# Fitting a nanobody to a YceI-like protein from Roseivirga

A glutamate on one of the target's loops draws a crowd: in the starting model, aromatic rings and arginines from the nanobody gather around it. The target is a lipid/polyisoprenoid-binding YceI-like domain-containing protein from Roseivirga, and most of the remaining site runs across its strands.

Target sequence: MLTRISTILILVCLTSFGYAQSDKTEVTFFIKNAGLTVDGTFDEITVTQKFSIENLETSRFEVSIPTKSINTGNKARDKHLRKAKYFDVENHPNLTFKSTSIKKTAEGYSMLGDLKIKGTKREVQIDFTIDQSNPTWFFVGGLELDRRDYKVGKNHLILGDNVRIEIKLPYTSN

Starting nanobody: QVQLVESGGGLVQAEGSLRLSCLVSGDTLFLYAMGWYRQAPGKQREFVARIISFGAINYADSVRGRFTISKDNSKKTLYLQMGSLQPEDTAVYYCRLKGRGDYWGQGTQVTVSS

Predicted starting complex, target first:
């Protein structure tokens, strides 16, 4: 029982069983370091969403992430990422996103919004879909960005510049 | 930098099956926003299928239930399994990877005879 439940939690994972964890918002980032892909998450994510398929004009998403909550599975690296060279959590405690427009596309949906990291605000495009393959539906999307556009680190010999971000957000339309 | 090479096209009879492959080479993090598009003679290019983050998939209505998109990250390859093919599926099929750049393959011809 527990082993199977734990296996399902790990395998579905990264979805889950009867759980708040399987219904949680996930933001996962990926970057190369010394030729290897390193992934990380944020443990604290606050999302305000208003979404209606019938009323995209009034639909919106707002996200706030305390960047101190960064979690790469390595405590020394996480402490390093909180310092002034990277997220500078003392001076810039939150990463924020606010959508400005959402439209239907042939592939799903496309959203424009303002992403603010470390005091720098830039417009980004997030392509997403609504994944209806489970009883709980999810918004699923992502983007790629250059970390240096937000002054998160500088030129680096072995740390990649390009960051891939994957997002999974519970659909709350009940 | 990033190159996409489709293969697996050809001539097939109606109700037949075909599997397309798209090999990705070059410097990219992962196969996360990849899809298939097609262009029939005299028509605009149209969406067929896309796979994105967390393996979420969307299909054009005209192929839903007949086509299956999948990927193999270890082989850096995107697939399109096409079943129950009809003459209306005749087109050049293109692989697309959308990230910071927007990359397209050269296309592979699929011809379905009646």
């Amino acid at each position: 029982m527990l082993t199977r439940i734990s296996t399902i939690l790990i395998l579905v994972c990264l979805t889950s069983f009867g759980y708040a964890q399987s219904d949680k918002t996930e933001v996962t980032f990926f970057i190369k370091n010394a030729g290897l892909t390193v992934d990380g998450t944020f443990d604290e994510i606050t999302v305000t969403q208003k979404f209606s398929i019938e009323n995209l004009e009034t639909s919106r998403f707002e996200v706030s992430i305390p960047t101190k909550s960064i979690n790469t599975g390595n405590k020394a690296r996480d402490k390093h990422l909180r310092k002034a060279k990277y997220f500078d959590v003392e001076n810039h405690p939150n990463l924020t996103f606010k959508s400005t427009s959402i439209k239907k596309t042939a592939e799903g949906y496309s959203m424009l919004g303002d992403l603010k990291i470390k005091g720098t605000k830039r417009e980004v495009q997030i392509d997403f879909t609504i994944d209806q393959s489970n009883p709980t539906w999810f918004f699923v999307g992502g983007l790629e960005l250059d970390r240096r556009d937000y002054k998160v680190g500088k030129n680096h010999l072995i740390l990649g510049d390009n960051v891939r971000i994957e997002i999974k957000l519970p659909y709350t339309s009940n | 930098q990033v190159q996409l090479v489709e293969s697996g096209g050809g001539l097939v009879q109606a109700e037949g099956s075909l599997r397309l492959s798209c090999l990705v080479s070059g410097d990219t993090l992962f196969l996360y926003a990849m899809g298939w598009y097609r262009q029939a003679p005299g028509k605009q290019r149209e969406f067929v299928a896309r796979i994105i983050s967390f393996g979420a998939i969307n299909y054009a209505d005209s192929v839903r239930g007949r086509f299956t998109i999948s990927k193999d990250n270890s082989k850096k390859t995107l697939y399109l399994q096409m079943g129950s093919l009809q003459p209306e599926d005749t087109a050049v099929y293109y692989c697309r990877l959308k990230g910071r750049g927007d990359y397209w393959g050269q296309g592979t011809q699929v011809t379905v005879s009646s």

All structures and binding effects described here are computed, not measured. Numbering is sequential along each chain, with no antibody scheme applied. Each round edits the best design so far, called the working design.

## Round 1: L31I + A56V

The binder's Leu31, in the first binding loop (CDR1), has no steady contact with the target. Its Ala56, in CDR2, rests against the target's Asp131 and Val140.

The pair is predicted to be beneficial, and both edits are kept. Val56 touches the same partners, while the backbones of binder Ile31 and Leu29 gain hydrogen bonds to target Arg164. Binder Phe30 picks up packing, although Tyr32 and Asn58 each lose a hydrogen bond. A better-seated CDR1 or valine's extra nonpolar surface could explain the gain, but their effects cannot be separated.

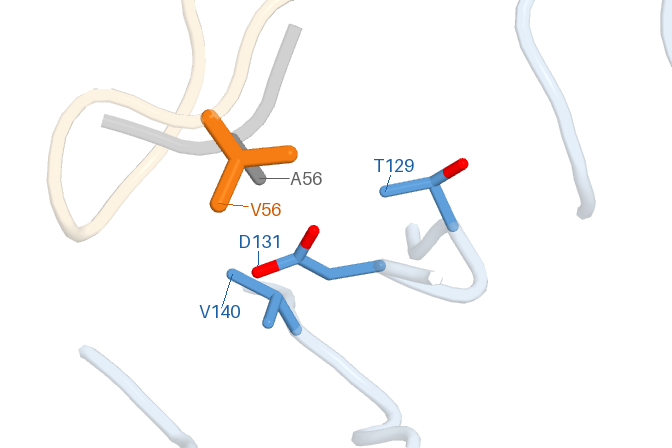
A56V beside target Thr129, Asp131 and Val140, with the old side chain in gray, the new one in orange and target residues in blue. Each close-up shows one of several predicted models, with close polar atoms joined by dashes; the description keeps to bonds found in a majority of the models.

## Round 2: L29S + F30G + I57T

In CDR1, Leu29 lies against the target's Lys32 and Thr37, and Phe30 covers the target's Glu144, Asn162, Val163 and Arg164. Ile57 of CDR2 makes no lasting contact.

This variant outperforms the working design in silico and replaces it. Ser29 keeps the Lys32 contact and the backbone bond to Arg164, Gly30 only grazes the target, and Thr57 stays clear. Binder Tyr32 and Ile52 now meet target Asp127, while Ile52 leaves target Thr129 and Val140 and binder Arg100 loses its backbone bond to Glu144. Trimming CDR1 may let neighboring residues settle differently, though no single edit can take the credit.

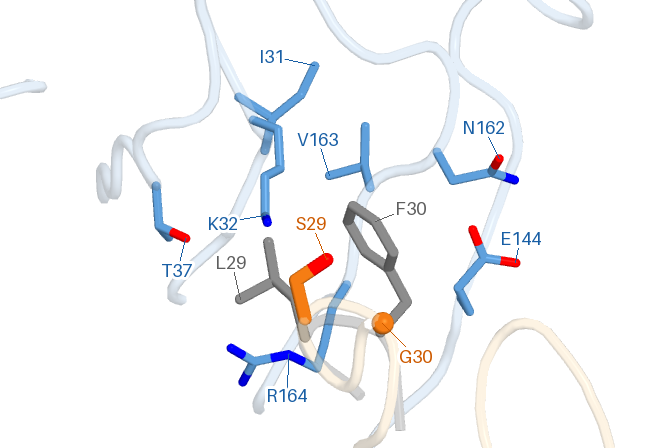
F30G and L29S near target Lys32, Thr37, Glu144, Asn162 and Arg164.

## Round 3: R100K

Arg100, in the binder's CDR3, leans on the target's Glu144 and Asn162. Lysine carries the same charge on a smaller tip.

The edit is predicted to be strongly deleterious and is dropped. Lys100 reaches the same partners, but binder Tyr32 and Ile52 lose their packing with target Asp127, and binder Phe54 loses target Val140. Charge alone seems insufficient, and arginine's flat guanidinium group may help position the wider interface.

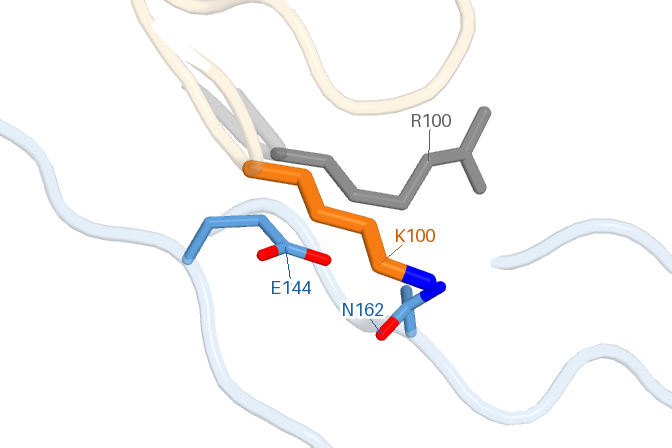
R100K next to target Glu144 and Asn162.

## Round 4: Y32F

The binder's Tyr32, in CDR1, hydrogen-bonds to target Asp127 and lies against that residue, Gly142, Leu143 and Arg164. Phenylalanine is the same ring without the hydroxyl.

In silico, the variant underperforms by a wide margin, so tyrosine stays. The nanobody shifts on the target, and Phe32 touches only Arg164. The hydroxyl probably helps hold the ring where it can pack across the strands.

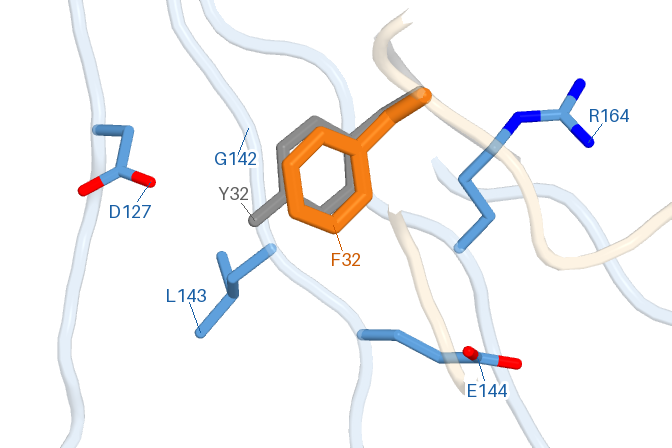
Y32F among target Asp127, Gly142, Leu143, Glu144 and Arg164.

## Round 5: G30I + I52E + F54I

Binder Gly30 brushes target Glu144 and Arg164. In CDR2, Ile52 touches target Asp127, and Phe54 sits against target Val140, Glu166, Ile167 and Lys168.

The combination is predicted to be highly deleterious and is discarded. The model cannot place this nanobody reliably, so its contacts are unknown. A glutamate beside Asp127 could be repelled, and losing the Phe54 ring could cost packing, but neither cause is isolated.

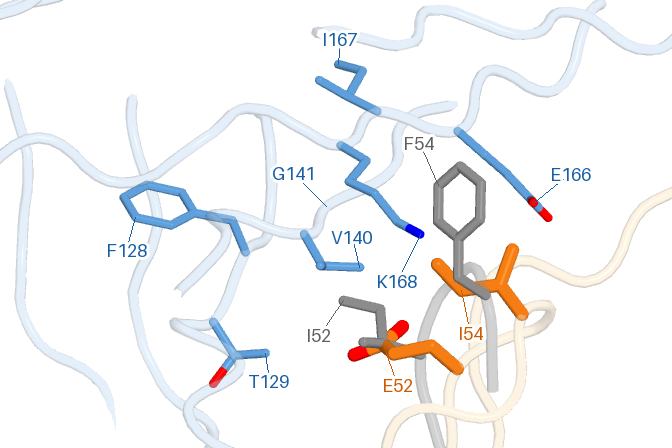
F54I and I52E, overlaid on the earlier design's pose, near target Thr129, Val140, Glu166 and Lys168.

## Round 6: I52P + N58L

Both edits fall in CDR2. Ile52 contacts the target's Asp127, and Asn58, in the current working design, again hydrogen-bonds to the backbone of the target's loop glutamate, Glu107.

The pair badly underperforms in silico and is set aside. No dependable binding arrangement emerges. Proline may distort the CDR2 backbone, and leucine lacks asparagine's hydrogen-bonding amide, so either could contribute.

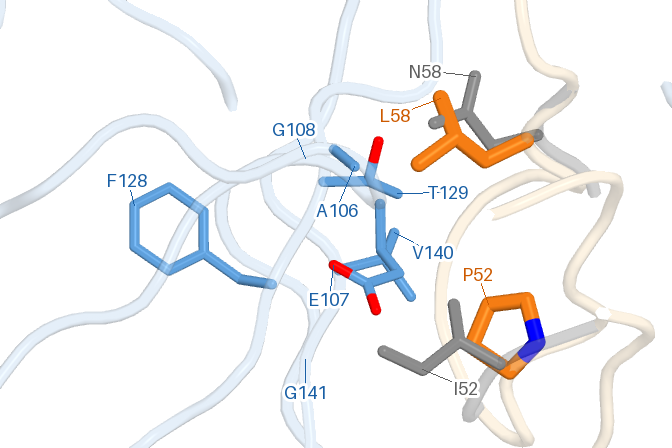
N58L and I52P, overlaid on the earlier design's pose, near target Glu107, Thr129 and Val140.

## Round 7: S53Q + F54I + G99H

Binder Ser53 hydrogen-bonds to the backbone of target Gly141 and touches target Glu166, which also supports the binder's Phe54. Gly99, in CDR3, just skims target Glu144.

Together these edits are predicted to be severely deleterious, and none is kept. The modelled placement is too uncertain to read contacts from. Larger side chains at 53 and 99 may crowd the interface, while isoleucine may fit poorly where a flat ring lay.

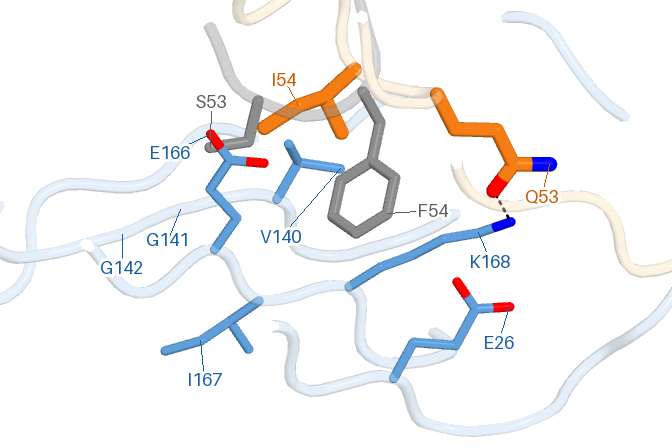
F54I and S53Q with target Val140, Gly141, Glu166, Ile167 and Lys168.

## Round 8: F54L

Here the binder's Phe54 changes alone. Its ring spans target Val140, Glu166, Ile167 and Lys168, and leucine is a smaller, branched hydrophobic substitute.

Leucine underperforms sharply in silico, leaving Phe54 in place. The variant has no well-defined position on the target. Hydrophobicity is apparently not enough: a broad ring may be better at covering a patch that mixes nonpolar residues with the carbon stems of charged ones.

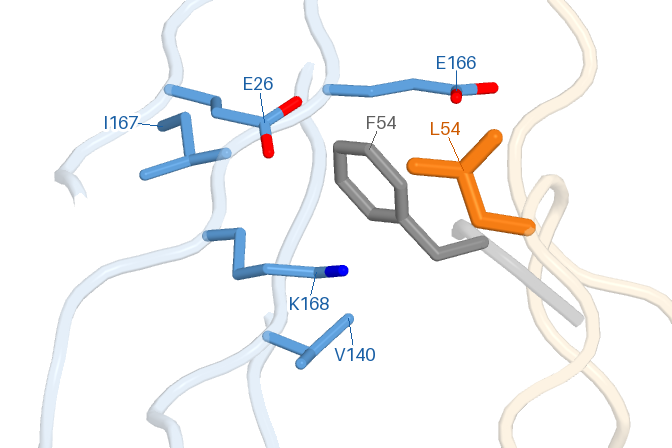
F54L, overlaid on the earlier design's pose, against target Val140, Glu166, Ile167 and Lys168.

## Round 9: D27E + Y32R

In CDR1, Asp27 forms a salt bridge with the target's Lys32. The binder's Tyr32 bonds to target Asp127 and packs along target Gly142, Leu143 and Arg164.

The pair is predicted to be deleterious, though not drastically, and is not adopted. Glu27 preserves the salt bridge. Arg32 keeps much of the packing, bonds to the Gly142 backbone and pairs with target Glu144, but gives up Asp127. Binder Ser53 also loses its bond to target Gly141. The new charge pair may not repay those losses, although the longer Glu27 could share the blame.

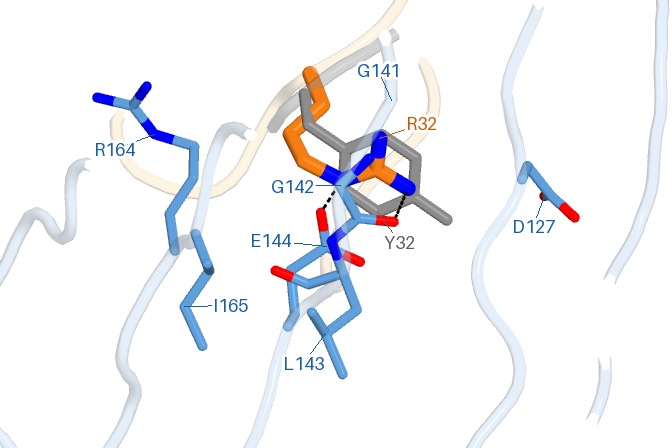
Y32R among target Asp127, Gly142, Leu143, Glu144 and Arg164.

## Round 10: S53D

The binder's Ser53 sits beside target Glu166 while bonding to the target backbone at Gly141. Aspartate is a little larger and negatively charged.

The variant greatly underperforms in silico, so serine is retained. With no trustworthy model of the complex, the reason is an inference. A carboxylate would likely repel Glu166, and it cannot donate a hydrogen bond as a hydroxyl can.

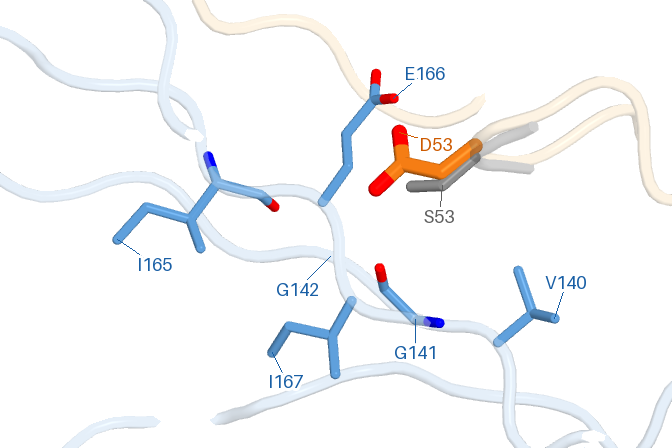
S53D, overlaid on the earlier design's pose, near target Gly141 and Glu166.

## Round 11: R100H

This edit swaps the binder's Arg100, which lies along target Glu144 and Asn162, for a shorter, mostly uncharged ring.

Histidine is predicted to be strongly deleterious, and the working design stands. The nanobody can no longer be placed with confidence. Taken with the lysine result, this suggests that the position depends on arginine's particular combination of reach, shape and charge.

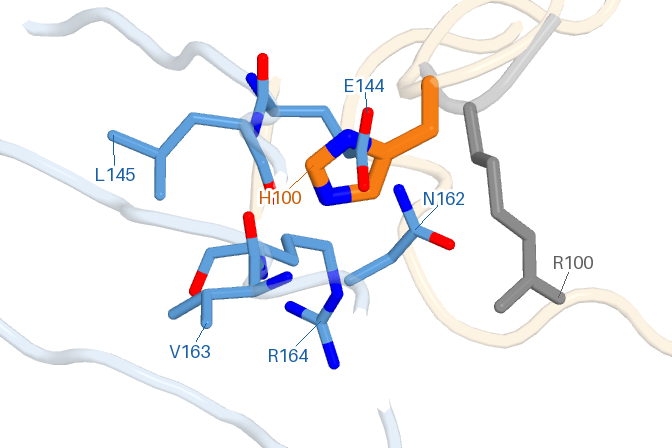
R100H, overlaid on the earlier design's pose, beside target Glu144, Leu145 and Asn162.

## Round 12: I31P + N58T

Binder Ile31 now makes only glancing contact with target Arg164. Binder Asn58 bonds to the backbone of target Glu107.

In silico the pair underperforms heavily, and neither edit goes forward. Its contacts cannot be reliably assigned. Proline could bend CDR1 out of shape, or threonine could be too short to replace asparagine.

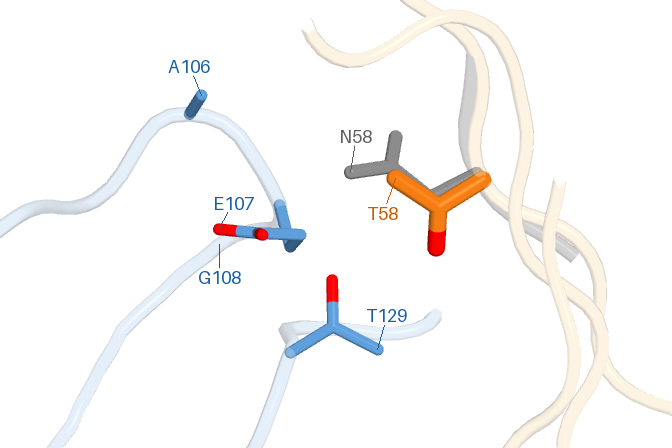
N58T, overlaid on the earlier design's pose, near target Ala106, Glu107, Gly108 and Thr129.

## Round 13: F54R

The patch under the binder's Phe54 includes the target's acidic Glu166 and basic Lys168, along with Val140 and Ile167. Arginine brings a positive charge to it.

The change is predicted to be highly deleterious and is rejected. No convincing pose remains to show whether arginine pairs with Glu166. As with leucine, the missing aromatic ring is a plausible cause, and Lys168 may add repulsion.

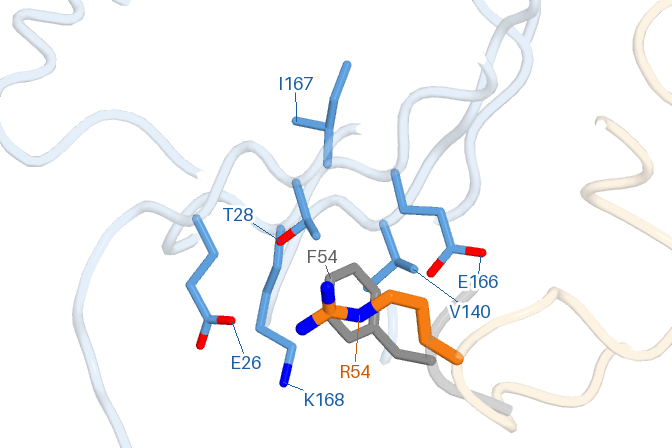
F54R, overlaid on the earlier design's pose, with target Glu26, Val140, Glu166 and Lys168.

## Round 14: Y32H

Binder Tyr32 combines a hydrogen bond to target Asp127 with packing that extends to target Leu143 and Arg164. Histidine offers a smaller polar ring.

It underperforms by a large margin in silico, and Tyr32 remains. His32 hydrogen-bonds to both Asp127 and target Glu144, and binder Arg100 regains its backbone bond to Glu144. However, the ring no longer packs against Asp127, Leu143 or Arg164. Read alongside phenylalanine and arginine, this suggests that tyrosine's value lies in supplying the Asp127 bond and broad packing at once.

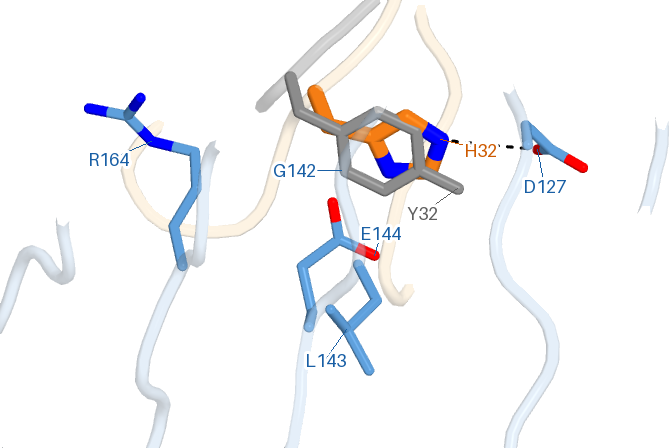
Y32H among target Asp127, Gly142, Leu143, Glu144 and Arg164.

## Round 15: G101T

Gly101 follows Arg100 in the binder's CDR3 and has no stable contact with the target. Threonine adds a branched side chain and restricts the backbone.

The edit is predicted to be beneficial and joins the working design. Thr101 makes no steady contact either, but Arg100 leaves target Asn162, forms salt bridges with target Asp146 and Asp149, and recovers its backbone bond to target Glu144. The effect is probably indirect, with threonine shaping the loop so that its neighbor faces the acidic pair.

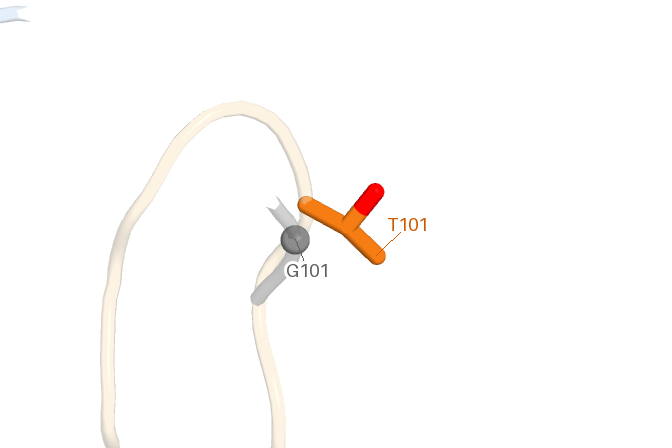
G101T, with no target residue close enough to be drawn.

## Round 16: Y32F + R50E + S53H

Binder Tyr32 bonds to target Asp127, and binder Ser53 to the backbone of target Gly141. Arg50, in CDR2, rests on target Glu107 and hydrogen-bonds to its backbone.

The trio underperforms severely in silico and is not kept. Its placement on the target is unresolved. Y32F is already costly alone in round 4, Glu50 would put like charges together, and His53 may be too bulky, but their shares are unknown.

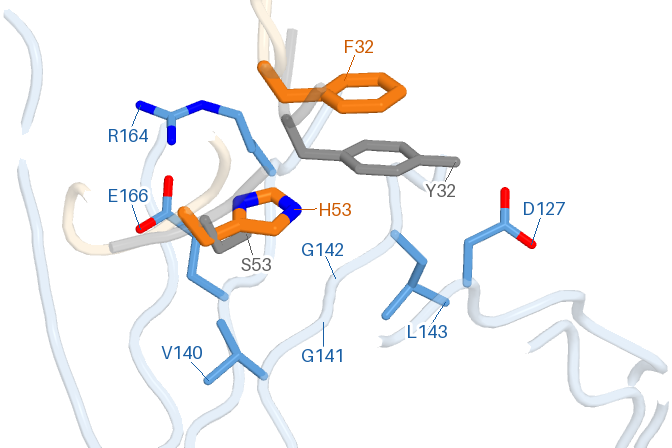
S53H and Y32F near target Asp127, Gly141, Leu143, Arg164 and Glu166.

## What this target wants from a binder

The best design is the one from round 15, carrying L29S + F30G + L31I + A56V + I57T + G101T. It far outperforms the starting nanobody in silico, and its interface is modelled with confidence.

Final sequence: QVQLVESGGGLVQAEGSLRLSCLVSGDTSGIYAMGWYRQAPGKQREFVARIISFGVTNYADSVRGRFTISKDNSKKTLYLQMGSLQPEDTAVYYCRLKGRTDYWGQGTQVTVSS

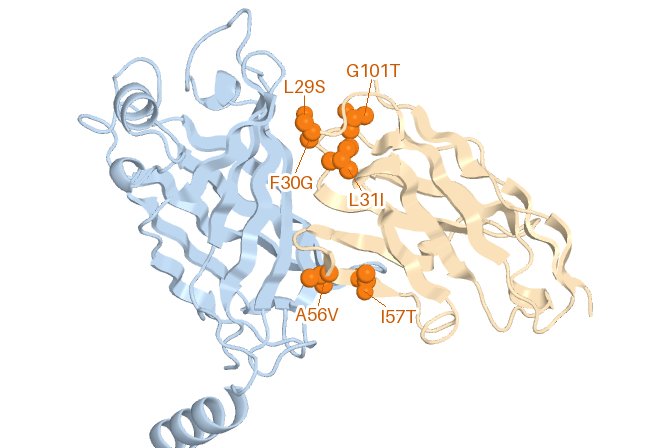
The final complex, with the target in pale blue, the binder in pale orange and side chains that differ from the start as orange spheres.

The predictions favor aromatic anchors on the target's strands: a tyrosine at binder position 32 that bonds to Asp127 while packing broadly, and a phenylalanine at 54 over the target's Val140 and Glu166 to Lys168. They also favor a small, neutral hydrogen-bonding side chain at 53, and an arginine at 100 that can reach target Asp146 and Asp149. Single edits support each of these residue choices.

The modelled interface also matches the target's charges. The binder's Tyr37, Phe47, Arg50 and Arg96 surround target Glu107, binder Lys98 pairs with target Asp127, and binder Asp27 with target Lys32. Binder Asn58 ends up bonded to target Thr129. None of these binder positions is tested alone, so their importance is less certain.

The computed gains come from around the anchors: smaller residues at binder positions 29 and 30 and branched ones at 31, 56 and 57, all introduced in groups, and a threonine at 101. The predictions argue against even conservative anchor swaps and against an acid at 53. More tentatively, they disfavor acids at 50 and 52 and prolines at 31 and 52. On this surface, extra hydrogen bonds are not expected to improve binding if an anchor gives up its packing to make them.